Designing a minibinder against a bacterial HPt domain

The target is a histidine-containing phosphotransfer (HPt) domain from Desulfonatronum thiosulfatophilum. Its binding site is mostly helical, with a nonpolar stretch formed by L28, M29, M34, I38, M41 and F42 and polar neighbors that include R27, D31, K44, E48, R49 and N78.

Target sequence: MAPNLLENTQTDQAVSAVFDREGLLRRLMGDEEMVFSIMDMFLKTAAERISELNTRFEKNDMPAIWNEAHAIKGSALNAGFSAIAEVGVRLEQAAKEQDVAHISNLLIELERQYNLAQRFHRQQ

Starting binder sequence: MDVWEEIIEEMRKLKKELKELRAEPDSEENRYEIRRVRNKLNILIKLSENLSEEEIEEIRALIEEV

The predicted pose of the binder on its target:
Amino acid sequence: MAPNLLENTQTDQAVSAVFDREGLLRRLMGDEEMVFSIMDMFLKTAAERISELNTRFEKNDMPAIWNEAHAIKGSALNAGFSAIAEVGVRLEQAAKEQDVAHISNLLIELERQYNLAQRFHRQQ
Amino acid sequence: MDVWEEIIEEMRKLKKELKELRAEPDSEENRYEIRRVRNKLNILIKLSENLSEEEIEEIRALIEEV
């Protein structure tokens, strides 16, 4: 009986790391329709912030990169997208350090996490 | 439609709903609905932090009232 639990736990944890549905649902007091609406709105705003991040990165505008990363971190934590929020934290730090190579890699990771979150949203 | 416009319109609807709920008689169901609307508004405000609008600031203050 025990081996089956270990195998399934890995998959559930990966989904939970992308989006904390239970946490958001609890905060919205069981309102399933609003959970979906919040996910949809967050992903649309994230797409626009990611676009702005890329623009600011090409201009080497570190304060603007920090500001956008800060906004993504806050909104992602609030909406339950922990993986995206973690990239936002790292982007804030990299912008403070003016670590251009690290920011470039983090922007790629942010796109990947956004795409995972978008795919998860579409499957519902 | 612009996602920011979608968020603002939703916040306006919830603001109206919250004011109506607060004008109703106090009850367990009334307090539950007020909490539900406030929770939704708080999340929407966090999504729209890049917007600097007087109405958003009014809604922010409204959420914090008892």

The 66-residue binder meets this site with two helices. The first lies against target M41, K44, T45 and E48, while the second runs from target M29 toward S75 and N78. All structures and outcomes here are computed, and no affinity has been measured. Each mutant is made from, and compared with, the best design so far, called the reference. Substitutions are always in the binder.

1. In this model, R36→K appears to leave the binder better at binding the target. The arginine, on the second helix, rests against target M29 and forms a salt bridge with target D31. Lysine keeps the positive charge and the methionine contact but loses the bridge, so the contacts do not explain the gain. This mutant becomes the reference.

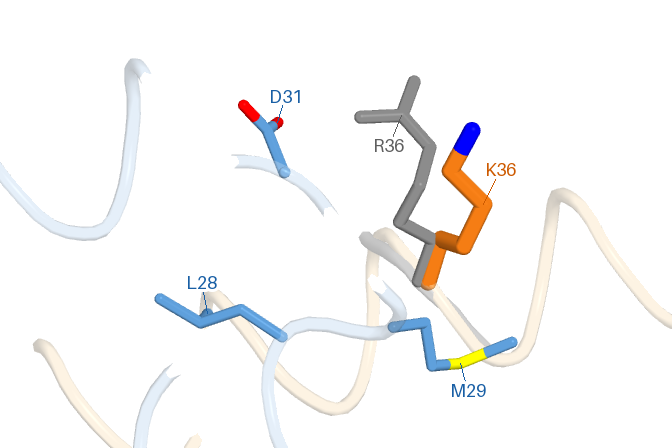
R36→K near target L28, M29 and D31, with the old side chain gray, the new one orange and target residues blue. The close-ups each come from a single predicted structure, whose polar contacts are dashed; some don't hold up in repeat predictions, and the text doesn't count them.

2. Relative to the reference, the mutant with I43→V, L44→N and K46→E is predicted to bind far worse. On the second helix, binder I43 touches target L28, I38 and N78, L44 covers target M34 and I38, and K46 leans on target N78. The mutant cannot be placed reliably on the target. Shrinking one nonpolar side chain and making another polar could undermine the packing, but the three effects cannot be separated.

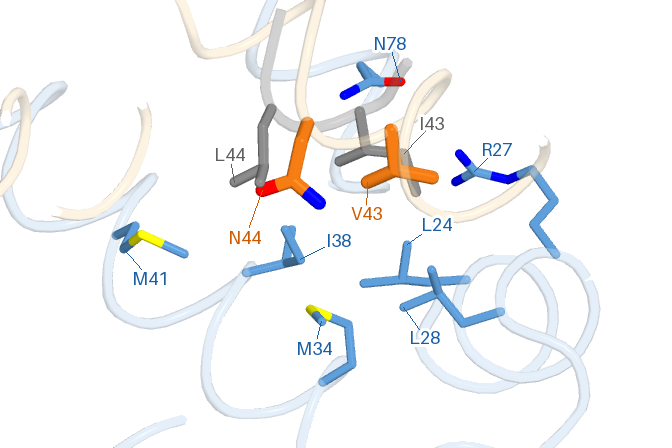
I43→V and L44→N near target L28, M34, I38 and N78.

3. The computed effect of N39→I with N50→E is strongly unfavorable for binding. Binder N39, on the second helix, hydrogen-bonds to the backbone of target R27; isoleucine lies against R27, L28 and M29 but has no polar group to make that bond. In the binder's loop, position 50 trades a hydrogen bond to target R49 for a salt bridge, while bringing its negative charge close to target E68. Either the lost backbone bond or the repulsion could contribute.

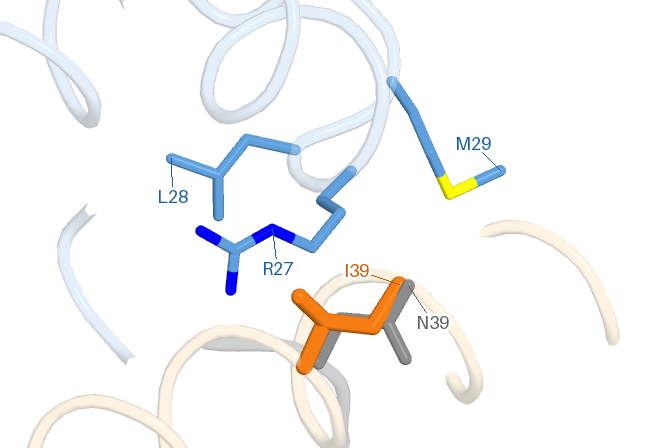
N39→I beside target R27, L28 and M29.

4. L44→Q appears, in the model, to make the binder much worse at binding. Leucine fits against target M34 and I38, whereas with glutamine no dependable complex emerges. A likely reason is that the amide must shed water to sit on these nonpolar side chains, which offer it little in return. This change alone suffices for a loss like that of mutant 2.

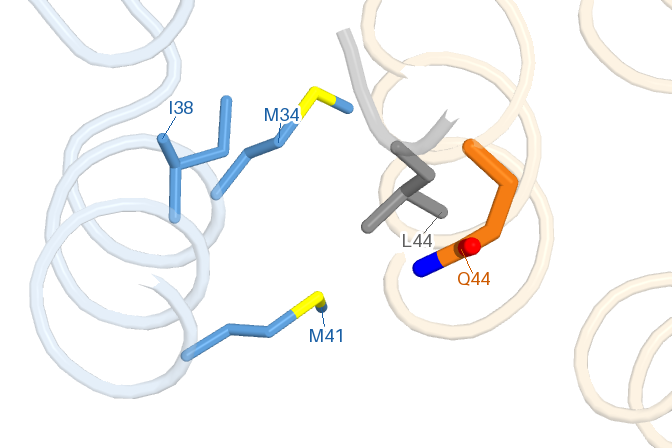
L44→Q facing target M34, I38 and M41.

5. Compared with the reference, E6→W is expected to bind far more weakly. This first-helix glutamate forms a salt bridge with target K44, although it also lies near the like-charged target D40. Tryptophan gives up the bridge to contact target S37, I38 and M41, and binder W4 loses its hold on target T45 and E48. The bulky ring may shift the helix, costing more than its own packing provides.

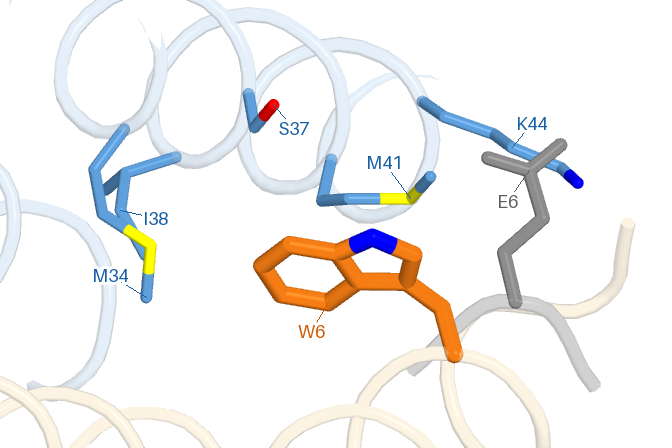
E6→W near target S37, I38, M41 and K44.

6. For K40→H with L47→P, the predicted effect on binding is severely unfavorable. Binder K40 lies against target M34 and pairs with target D31, while L47 touches target F42 and makes a backbone hydrogen bond to target R49. The mutant's position on the target is uncertain. Histidine is shorter than lysine and mostly uncharged, and proline tends to distort a helix, so either could be responsible.

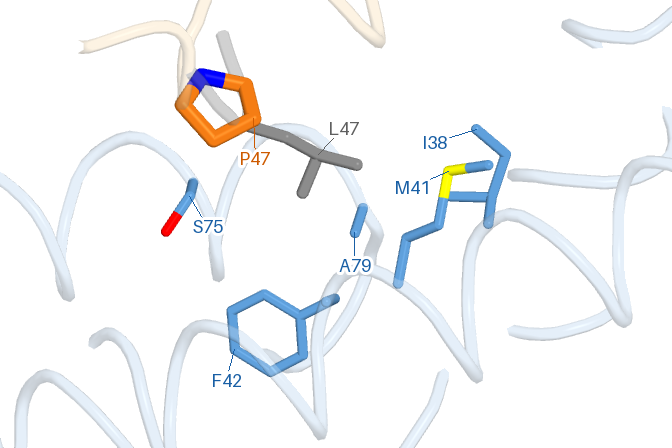
L47→P near target I38, M41, F42 and S75.

7. In this model, E6→L, N39→F and L44→T together appear to weaken binding greatly. They remove the side chains that pair with target K44, bond to the target R27 backbone and cover target M34 and I38, respectively. No reliable arrangement of the complex results. The loss cannot be assigned to one substitution, though it agrees with mutants 2 and 4, which also put a polar residue at binder position 44.

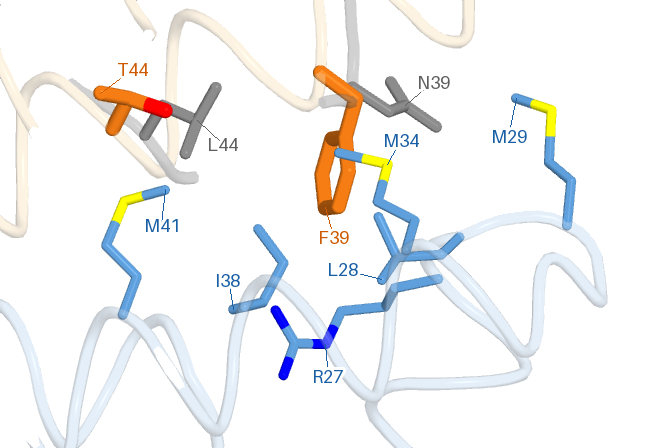
N39→F and L44→T near target R27, L28, M34 and I38.

8. Relative to the reference, Y32→W is predicted to bind about the same. Both rings rest on target M29 from the second helix, and elsewhere binder K40 loses some packing against target D31. Methionine sits comfortably against aromatic faces, and the larger ring seems to add nothing. The reference keeps its tyrosine.

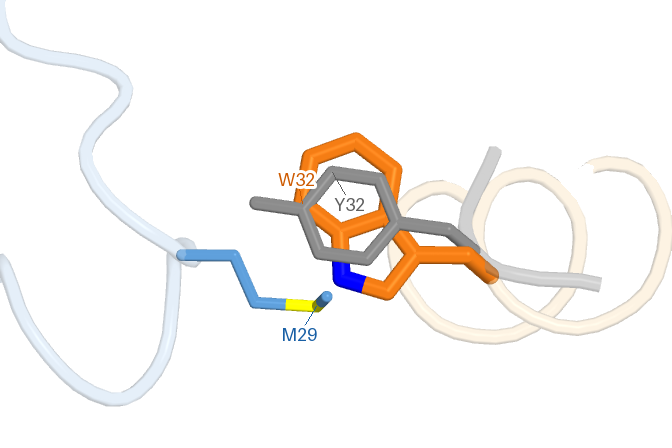
Y32→W beside target M29.

9. The modelled effect of N39→F alone is strongly unfavorable for binding. Phenylalanine touches target R27 but cannot replace the asparagine's hydrogen bond to its backbone. The salt bridge to target D31 also passes from binder K40 to K36. With mutants 3 and 7, this suggests that nonpolar bulk is a poor exchange for a well-placed amide.

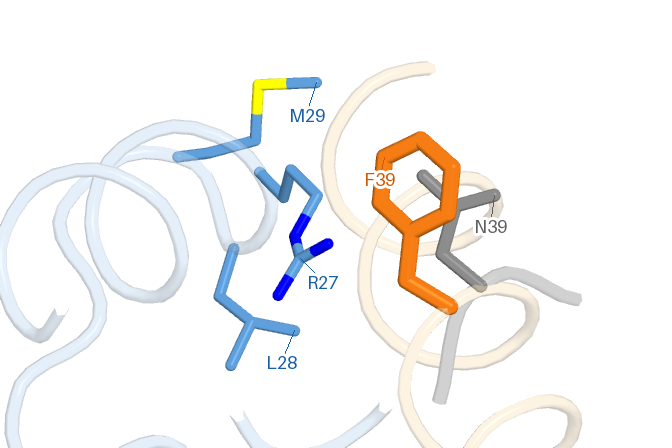
N39→F beside target R27, L28 and M29.

10. K46→A with E49→Y appears to leave the binder better at binding in this model. Alanine keeps the lysine's contact with target N78 using only a methyl group. In the binder's loop, E49 only grazes target R49 and H70, whereas tyrosine lies against target H70 and A71, hydrogen-bonds to target N67 and makes a backbone hydrogen bond to target R49. These contacts may help, but the pair is tested together. Both substitutions enter the reference.

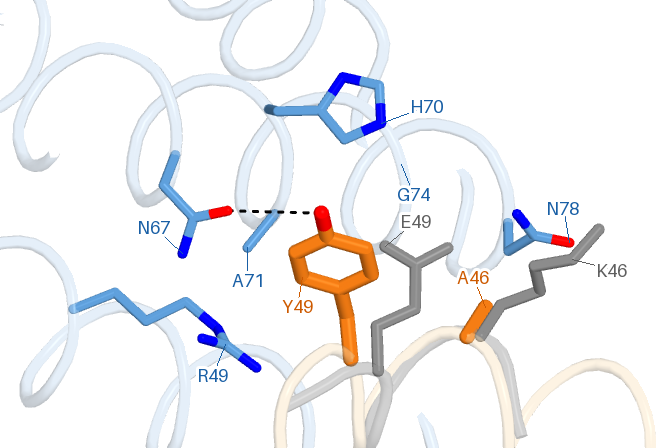
E49→Y and K46→A near target R49, N67, H70, A71 and N78.

11. Against the new reference, the mutant with V3→I, I43→L and S48→A is predicted to bind far worse. Binder I3 adds target E48 to the valine's contacts with M41, K44 and T45, and L43 adds target L24 and N78 to L28 and I38. Binder position 48 loses a marginal contact with target R49. Meanwhile binder W4 stops packing against target E48, and I7 leaves target M41, so the local gains may come at the expense of the first helix's fit.

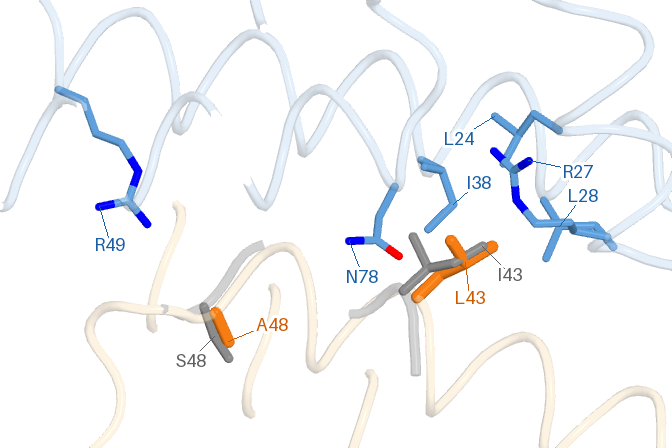
I43→L and S48→A near target L24, L28, I38, R49 and N78.

12. The computed effect of R35→G is unfavorable for binding. The arginine lies against target M29, which glycine scarcely reaches, and binder Y49 also loses its hydrogen bond to target N67. Glycine both removes a packing surface and tends to loosen a helix, and either could account for the decline.

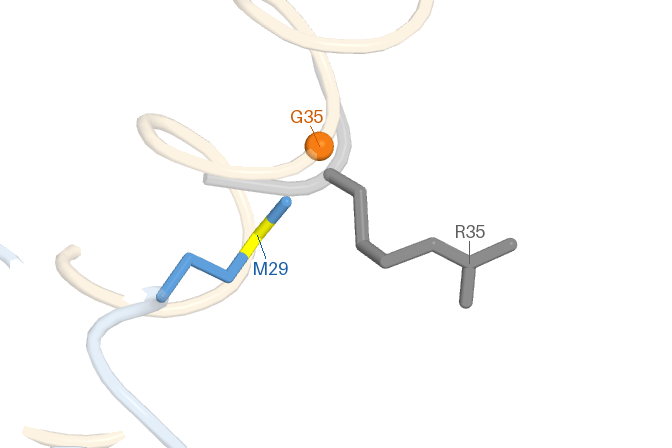
R35→G beside target M29.

13. In this model, I43→L alone appears to make binding much worse. Leucine again retains target L28 and I38 while reaching L24 and N78, but binder V3 leaves target M41, and the salt bridge to target D31 moves from binder K40 to K36. Moving the side chain's branch point may unsettle the fit in this particular sequence. This substitution could by itself account for mutant 11.

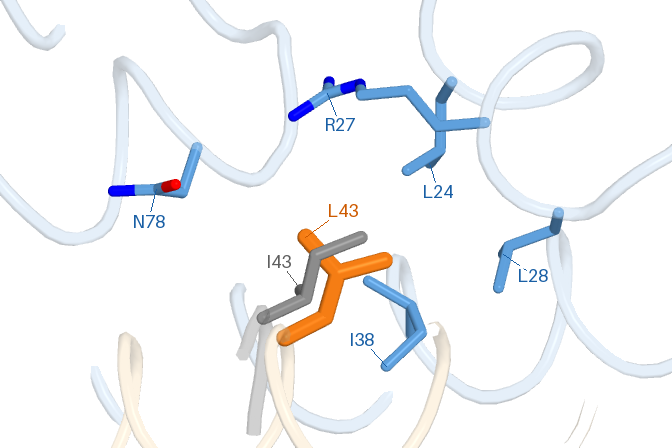
I43→L among target L24, L28, I38 and N78.

14. Relative to the reference, I7→V is expected to bind worse. Isoleucine reaches from the first helix to target M41, whereas valine, one carbon smaller, only brushes M41 and T45. Binder E10 gains contact with that methionine, but V3 loses it and W4 loses its hydrogen bond to target E48. Valine seems too short to fill the space.

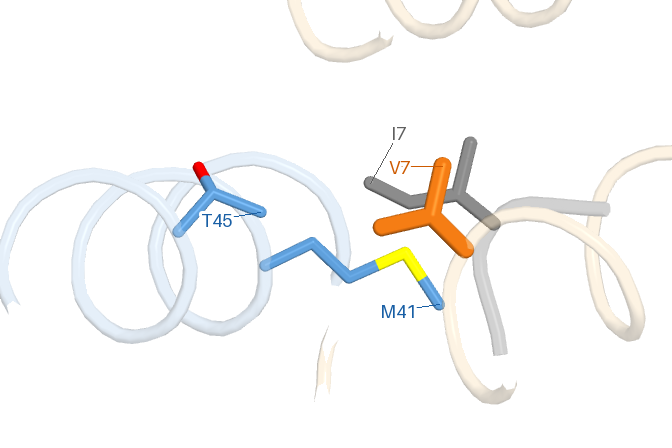
I7→V facing target M41 and T45.

15. For W4→F with I7→M, the predicted effect is unfavorable for binding. Binder W4 lies against target T45 and E48 and hydrogen-bonds to the latter; phenylalanine lacks the indole NH and makes no lasting contact. Binder M7 still touches target M41, while Y49 loses its hydrogen bonds to target R49 and N67. Losing the tryptophan is a plausible cause, but it is not tested alone.

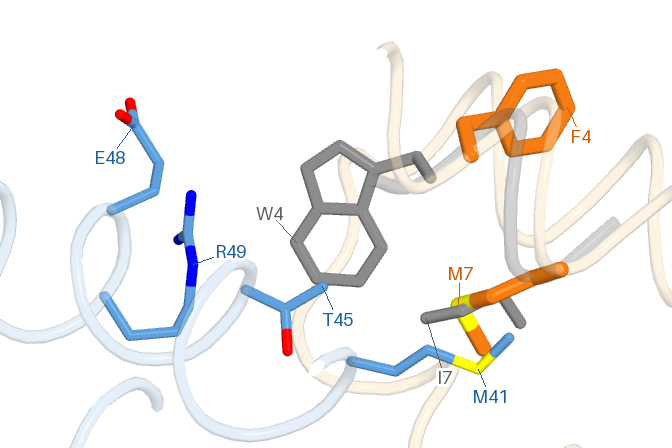
W4→F and I7→M near target M41, T45, E48 and R49.

16. Y49→Q appears to leave the modelled binder no better or worse at binding. Glutamine gives up the tyrosine's contacts with target N67, H70 and A71 but hydrogen-bonds to target R49. The ring therefore seems dispensable, and the gain in mutant 10 may owe more to removing the binder's glutamate or to K46→A. Tyrosine stays in the reference.

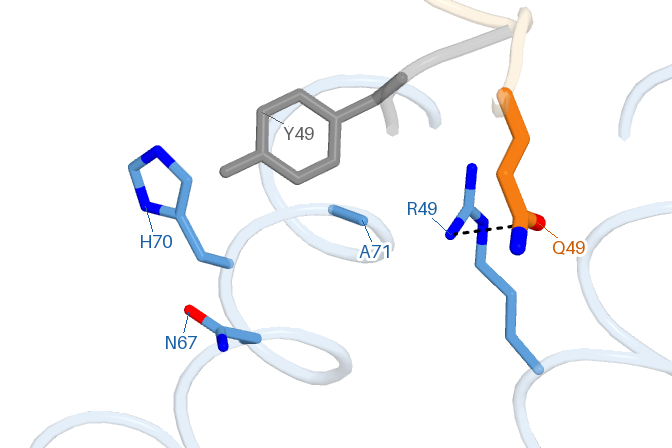
Y49→Q near target R49, N67, H70 and A71.

17. Compared with the reference, the mutant with A46→E, Y49→W and N50→D is predicted to bind far worse. Binder E46 still touches target N78, but W49 trades the tyrosine's hydrogen bonds and packing for contact with target R49 alone. Binder D50 loses the asparagine's hydrogen bond to target N67. Both the lost bonds and the added negative charge could matter.

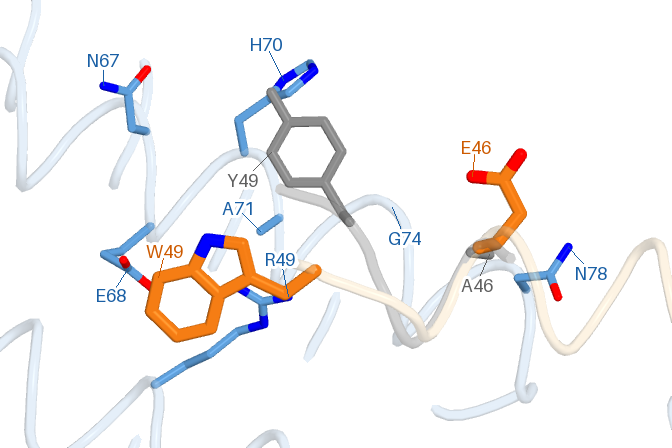
Y49→W and A46→E near target R49, N67, E68, H70 and N78.

18. The computed effect of R22→M, I43→L and S52→K together is favorable for binding. Binder L43 now touches target L24, L28 and N78 but releases I38. Positions 22, in the first helix, and 52, in the loop, make no lasting target contact before or after. Since I43→L alone fares so poorly, one or both partners presumably change its effect, although the contacts do not show how. All three enter the reference.

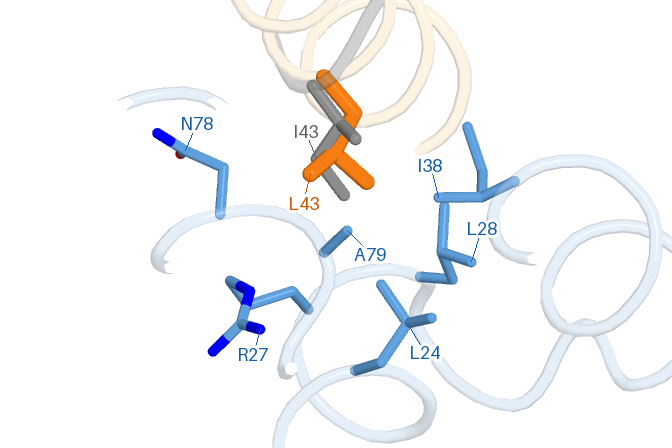
I43→L among target L24, L28, I38 and N78.

19. In this model, K15→A appears to leave the binder worse at binding. Neither side chain at this first-helix position keeps contact with the target, so the interface offers no direct explanation. An effect on the binder's own structure or charge is possible. The reference is unchanged.

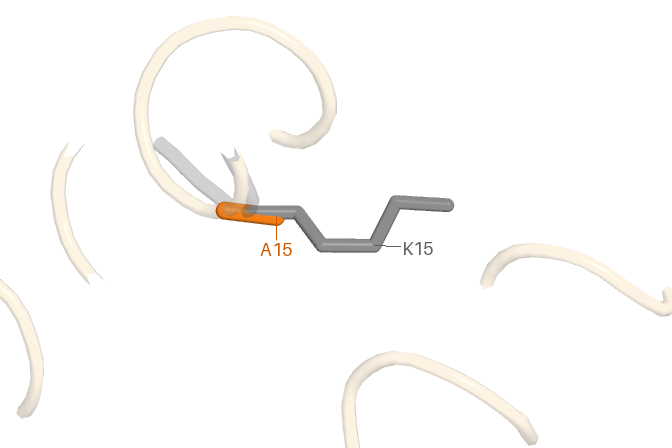
K15→A, with no target residue close enough to be drawn.

The best design overall is mutant 18, which carries R22→M, R36→K, I43→L, K46→A, E49→Y and S52→K. It is predicted to bind far better than the starting design, and its interface is modelled with confidence.

Final binder sequence: MDVWEEIIEEMRKLKKELKELMAEPDSEENRYEIRKVRNKLNLLIALSYNLKEEEIEEIRALIEEV

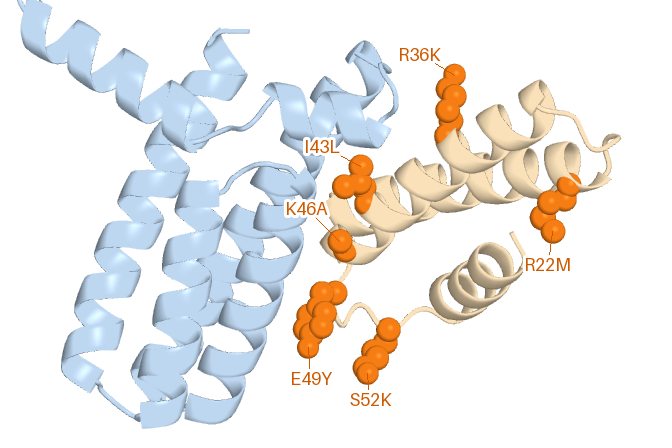
The whole final complex, with the target pale blue, the binder pale orange and side chains that differ from the start as orange spheres.

The predictions favor a binder that covers this target's nonpolar stretch with closely fitted side chains. Leucine at binder position 44 covers target M34 and I38, and isoleucine at 7 reaches target M41. Binder V3 and L47 add packing, though neither is varied alone. Position 43 carries a branched nonpolar residue against target L28, with leucine favored only in the company of M22 and K52. Around target M29, the model accepts either tyrosine or tryptophan at binder position 32, and prefers arginine to glycine at 35 and lysine to arginine at 36.

Polar partners surround this core. The favored design keeps binder N39 for the target R27 backbone, E6 for target K44, K40 for target D31 and W4 for target E48, with N39 and E6 supported by single substitutions. At the end of the second helix it has a small alanine at 46, followed in the loop by a neutral hydrogen-bonding residue at 49, where glutamine does about as well as tyrosine.

The predictions disfavor polar residues at binder position 44, nonpolar replacements at 39, tryptophan at 6, valine at 7 and, for unclear reasons, alanine at 15. Proline at 47 and acidic residues at 46 or 50 also fare poorly, but only in combinations. Extra contacts seem to offer little on this target when they displace an existing hydrogen bond or salt bridge.